User: A phenylalanine lies among aliphatic side chains on the strands of my target, a host attachment protein from Pseudomonadota. I have a 74-residue minibinder whose first and third helices face that target.

Target: MSMTWIVVANARHARIFAHSGPNKALELVQEHALSVEEQVIQESGGRASPKHKEPDRLAARGFAHRVARGLCHARTRGDFKRAILVAPPAFMGLLNAELDPPTASLVSDRLDKDYTRAETHKLRQHLGQCLCV

Starting binder: SSDAAENLYALAAFFLDDDDDSPEAREVLRRIRALIREAAAAGKSEENIFIYVIMAIIEFRRRARRRRRRRRRQ

Reply: The structures, and every verdict on whether binding rises, falls or holds, come from computation rather than measurement. Mutated residues are always the binder's, and the partners they touch are the target's. The starting binder is the running best until a variant beats it.

User: In helix 3, I51 packs against target I6, F17 and L26, while R62 forms a salt bridge with D109 near the like-charged R82. What is the predicted effect of I51K with R62K?

Reply: Negative. No reliable pose emerges. R62K keeps its charge, so the likelier culprit is lysine entering a hydrophobic patch, though the pair cannot prove that.

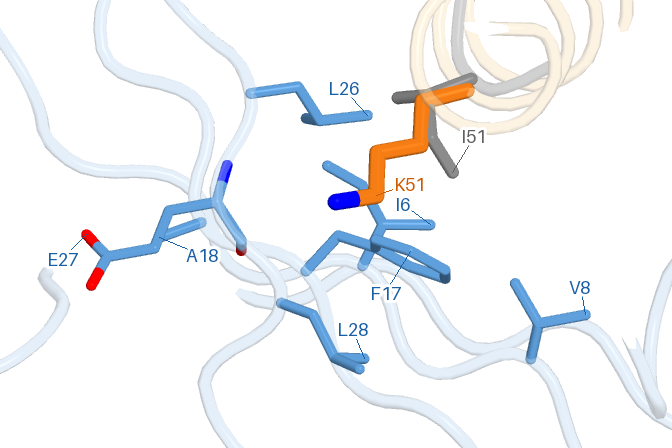
I51K laid onto the earlier pose near target I6, F17 and L26, with the old side chain gray, the new one orange and target residues blue. Each close-up shows one of several predicted models, with close polar atoms joined by dashes; the text follows the consensus of the predictions, so the two can differ.

User: Does R62Q alone, changing that partner of D109, leave the target bound more firmly?

Reply: No, about as firmly, by prediction. Q62 hydrogen-bonds to D109, and binder I58 gains contact with L111. Losing repulsion from R82 may offset losing the salt bridge.

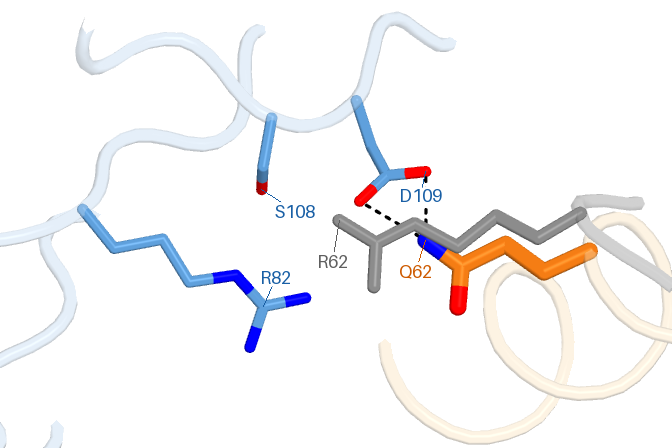
R62Q with target R82, S108 and D109.

User: Evaluate I51M with I58Y. I51 covers the F17 patch, and I58 rests on target I84 and D109.

Reply: It probably underperforms the running best, and the model cannot place it with confidence. Both replacements are largely nonpolar, so shape or bulk may be at fault, at either position.

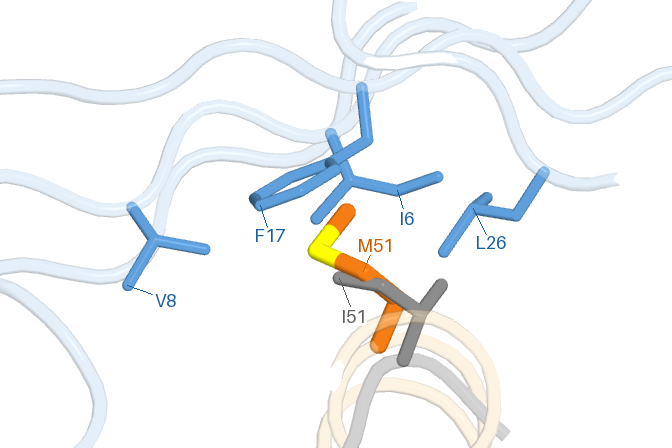
I51M laid onto the earlier pose near target I6, V8, F17 and L26.

User: I57, also in helix 3, touches target L111. How does I57V stack up?

Reply: Roughly level in predicted binding. Valine makes no lasting contact, while binder R62 adds a hydrogen bond to S108. The I57 contact seems dispensable.

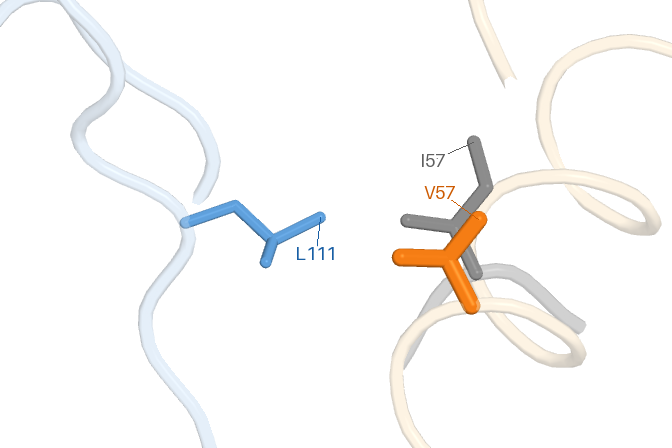
I57V beside target L111.

User: N48, early in helix 3, packs on target L26 and hydrogen-bonds to its backbone. Is N48S, together with I57V at L111, an upgrade or a downgrade?

Reply: Neither; the prediction is a sideways move. Serine only grazes L26, V57 again loses contact, and binder I58 reaches L111. The backbone hydrogen bond apparently matters little.

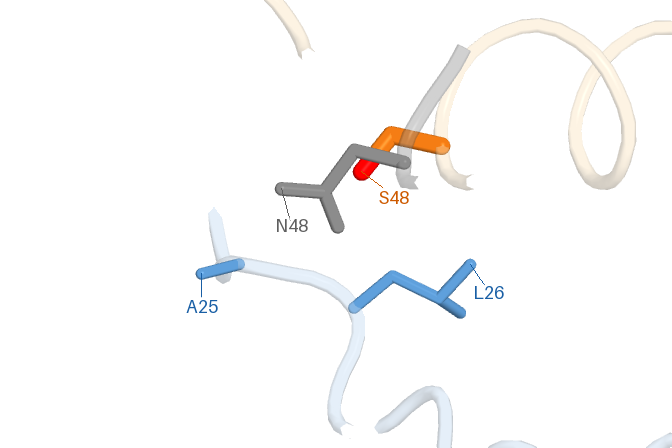
N48S with target A25 and L26.

User: F15 in helix 1 lies against target L111 and K113. What effect does F15Y have, combined with N48Q beside L26?

Reply: Neutral, as modelled. Tyrosine keeps both partners, presumably because the ring survives. Q48 packs on L26 without the hydrogen bond, and binder I58 picks up L111.

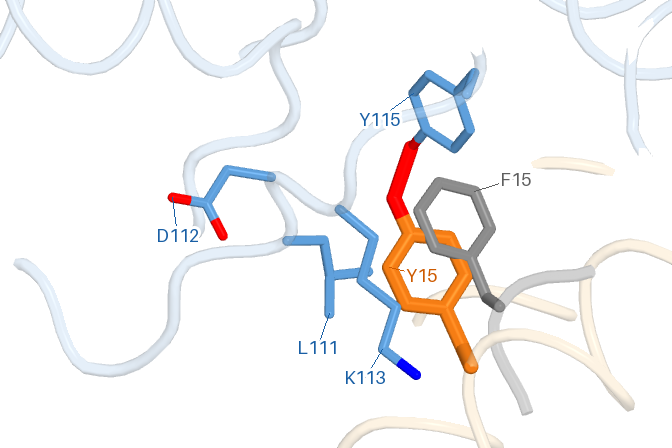
F15Y with target L111, K113 and Y115.

User: A10 in helix 1 brushes target L123, and N48 holds L26. Do A10E and N48E make binding firmer?

Reply: Yes, it is predicted to be firmer, and this becomes the running best. E10 skims K122 and E48 packs on L26; binder L11 packs on H126, and F50 gains C130. The acids may suit nearby target lysines, but no new salt bridge appears, and neither mutation can take sole credit.

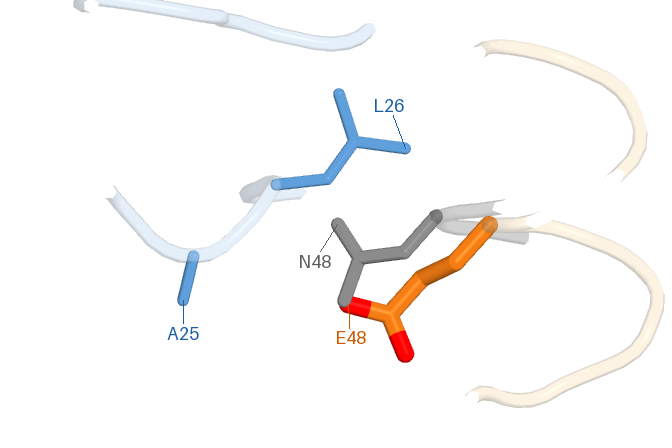
N48E with target A25 and L26.

User: F15 now touches target L111, K113 and Y115, and I57 touches L111. Evaluate F15Q with I57L.

Reply: It probably falls short of the running best, with no dependable pose. Since I57L is conservative, I suspect the polar glutamine, which replaces a ring covering hydrophobic surface.

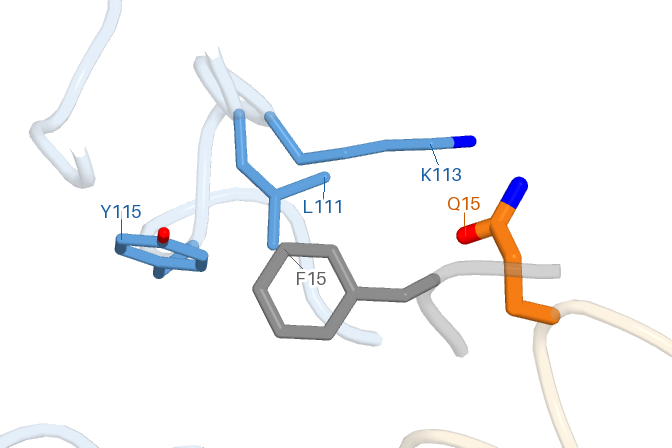
F15Q laid onto the earlier pose near target L111, K113 and Y115.

User: M55, midway along helix 3, leans on target H19. How does M55Y compare?

Reply: About level, computationally. Tyrosine packs on H19 and I84 and hydrogen-bonds to H19. There is evidently room for a ring, but the extra contacts bring no clear gain.

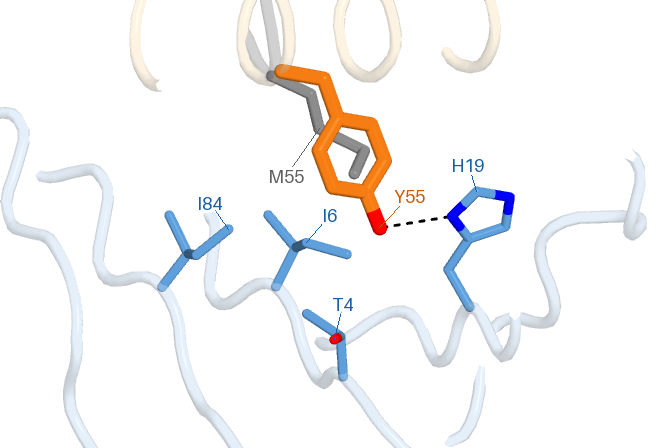
M55Y with target I6, H19 and I84.

User: Is F15Q with I57Y an upgrade or a downgrade? Both old residues touch target L111, and F15 also meets K113 and Y115.

Reply: A predicted downgrade. Y57 keeps L111, but Q15 hardly reaches K113 and the pose shifts. Binder L11 trades H126 and L127 for Y115, which F14 loses. Glutamine is again the suspect, though it never appears alone.

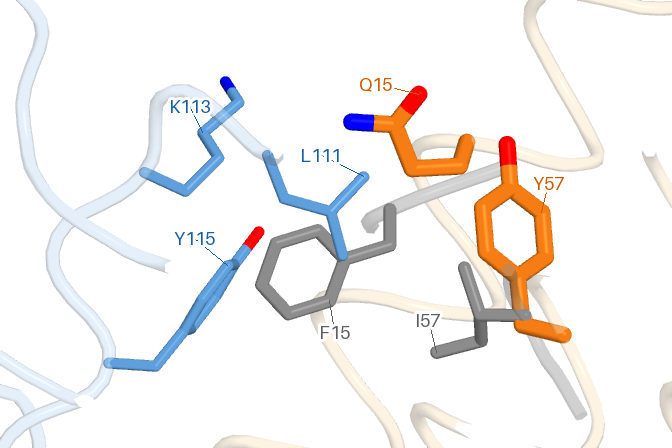
F15Q and I57Y with target L111, K113 and Y115.

User: What is the effect of F15L at that same L111, K113 and Y115 surface?

Reply: Positive in the prediction, so F15L is carried forward. Leucine keeps L111 and K113 but drops Y115, and binder F14 gains L127. A smaller hydrophobe may let helix 1 settle more comfortably.

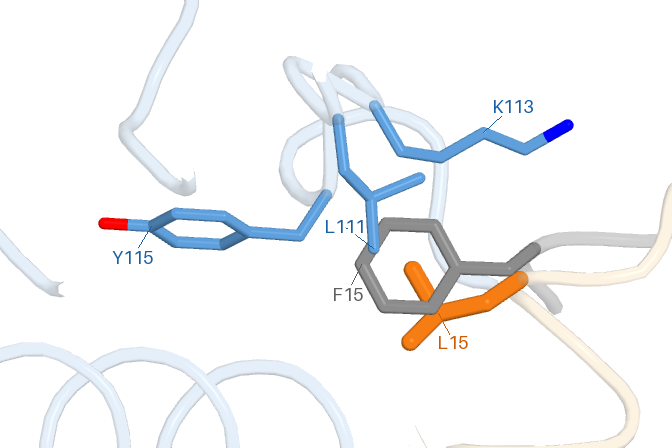
F15L with target L111, K113 and Y115.

User: In helix 1, L11 packs on target L123, H126 and L127, and F14 on K113, Y115, A118, L123 and L127. Does L11K with F14I bind more firmly?

Reply: Yes, according to the model, and both are kept. The pose shifts: K11 lies on Y115, and I14 on Y115 and R117. Binder L15 and F50 also gain Y115 and I58 gains L111, while N7 leaves H126 and F50 leaves L131. Gathering side chains around Y115 plausibly explains the pair's advantage; lysine's long hydrocarbon stem can pack on a ring too.

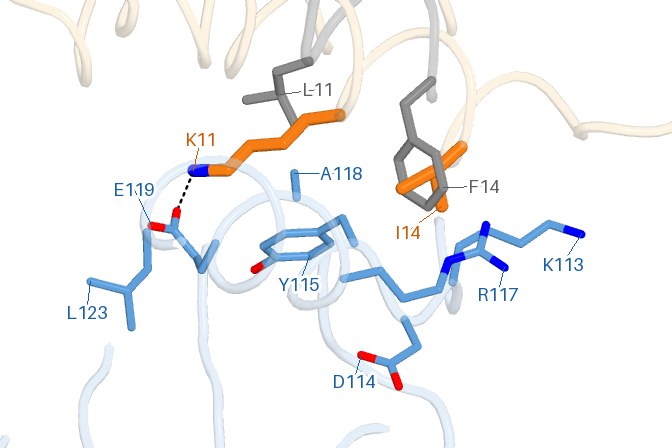
L11K and F14I with target Y115, R117, E119 and L123.

User: N7 in helix 1 only skims target A118, E119 and K122, and M55 touches H19. Evaluate N7V with M55L.

Reply: It probably outperforms the running best, and replaces it. V7 packs on K122, L55 adds I6 to H19, and binder K11 now packs on E119. Either helix could be benefiting from added nonpolar contact.

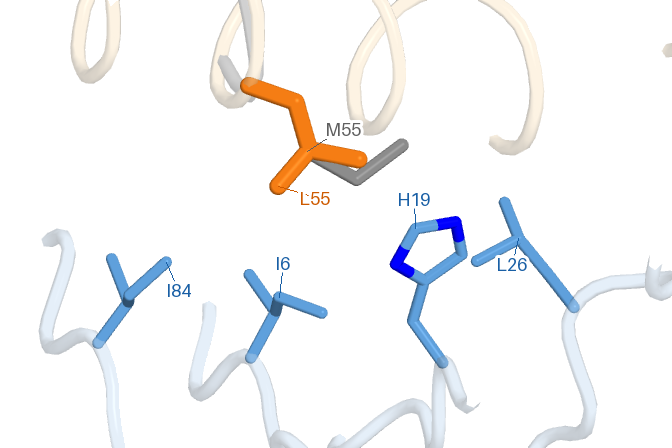
M55L with target I6, H19, L26 and I84.

User: I51 still sits on target I6, F17 and L26, and neighboring Y52 on L26. How does I51R with Y52D stack up?

Reply: Far behind in predicted binding, with no credible pose. Two charges replace side chains covering a greasy patch, and shedding their water is probably too costly.

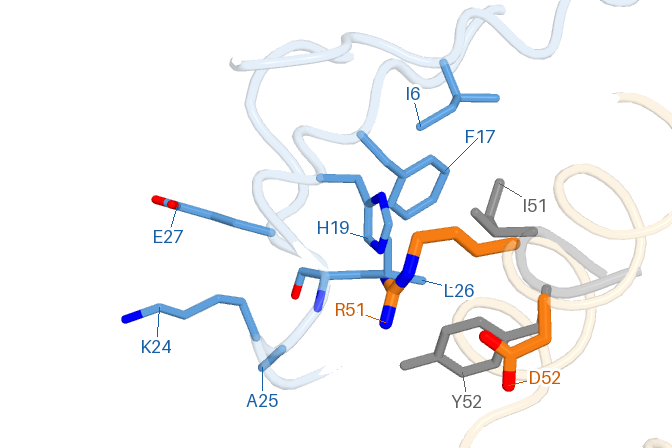
I51R and Y52D laid onto the earlier pose near target I6, F17, H19 and L26.

User: Is I51A with I58V an upgrade or a downgrade? I51 has those three partners, and I58 touches target I84, D109 and L111.

Reply: Neither, as computed. A51 keeps only F17, and V58 keeps I84 and D109. Binder I57 loses L111, but L15 gains V86 and Y52 hydrogen-bonds to the L26 backbone, which may compensate for the trimming.

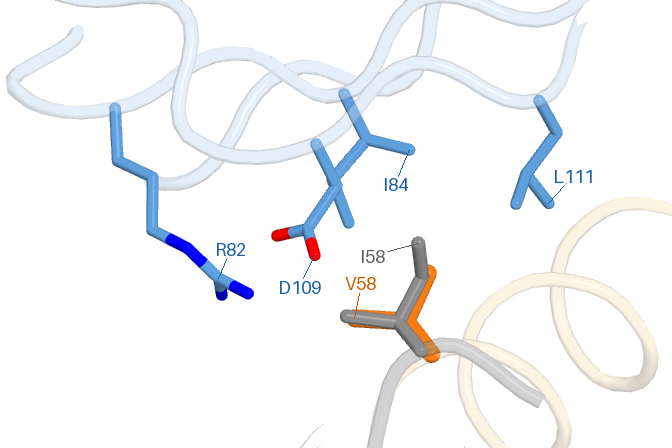
I58V with target I84, D109 and L111.

User: E10 rests on target A118. E47, in helix 3, packs on target R15 and F17 and forms a salt bridge with R15. What effect do E10Q and E47M have?

Reply: Neutral, by prediction. Q10 scarcely meets A118, M47 packs on both old partners, and binder L15 gains V86. Packing seems able to stand in for the salt bridge.

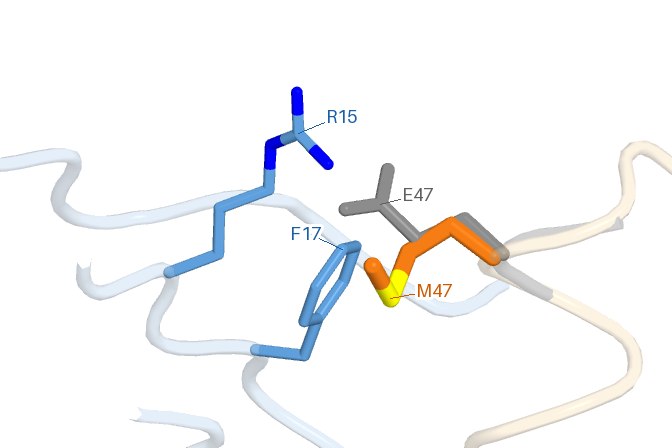
E47M with target R15 and F17.

User: Does I51N alone, facing target I6, F17 and L26, give firmer binding?

Reply: No, it is predicted to be much weaker, and no trustworthy pose is found. This isolates position 51. Asparagine is close to isoleucine in size, so the likely problem is an amide buried without hydrogen-bond partners.

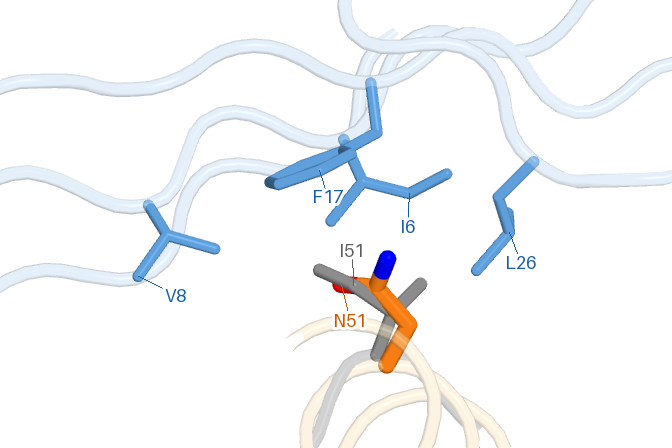
I51N laid onto the earlier pose near target I6, V8, F17 and L26.

User: Evaluate L15D with E47Y. Binder L15 touches target L111, K113 and Y115, and E47 touches target R15 and F17.

Reply: It probably underperforms by a wide margin. D15 forms a salt bridge with K113 and a hydrogen bond to Y115, but abandons L111; Y47 keeps only F17. The pose shifts, moving binder V7 from K122 to R124 and breaking K11's salt bridge with E119. The new polar bonds seem poor payment for lost packing, though either mutation could contribute.

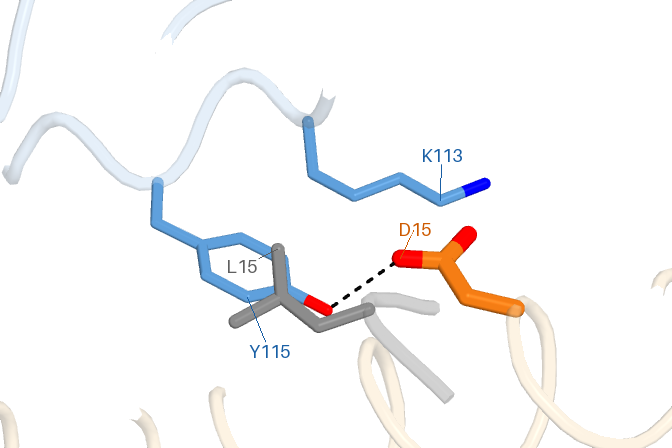
L15D with target K113 and Y115, the old binder laid onto the new pose.

User: How does I51A alone stack up, given isoleucine's contacts with target I6, F17 and L26?

Reply: Roughly level in the prediction. Alanine retains F17, and binder Y52 hydrogen-bonds to the L26 backbone. The patch appears to forgive a smaller nonpolar side chain far more readily than a polar one.

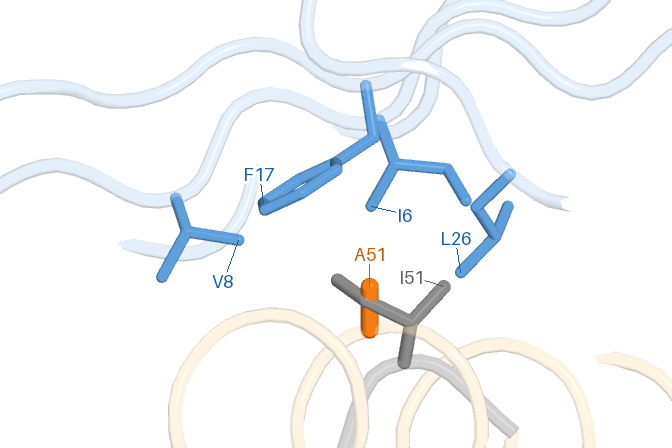
I51A with target I6, V8, F17 and L26.

User: Which design is best overall, and what does this target want?

Reply: The best carries N7V, A10E, L11K, F14I, F15L, N48E and M55L. Its predicted binding is far better than the start's, and its interface is confidently modelled.

Final binder: SSDAAEVLYEKAAILLDDDDDSPEAREVLRRIRALIREAAAAGKSEEEIFIYVILAIIEFRRRARRRRRRRRRQ

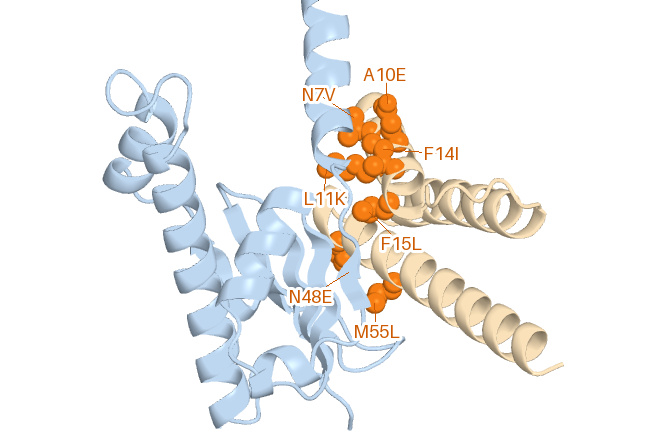
The final complex, with the target pale blue, the binder pale orange and side chains that differ from the start as orange spheres.

The predictions favor a nonpolar face on helix 3 against the target's strands: isoleucine or alanine at binder position 51 over F17, with F50 on V8, I54 on V86, L55 on I6 and H19, and I58 on I84 and L111. In helix 1, they favor leucine at 15 against L111, the K11 and I14 pair around Y115, and V7 against K122.

At the rim, binder E6, K11 and E47 form modelled salt bridges with target K122, E119 and R15 respectively, and binder R62 and R65 with D109. Positions 47, 48, 57 and 62 each tolerate some substitution, so they appear to offer latitude.

Above all, avoid polar or charged side chains at 51. They also fare poorly at 15, though only paired mutations show it, and I51M with I58Y cautions against assuming that any hydrophobe fits. An extra hydrogen bond or salt bridge does not by itself improve predicted binding.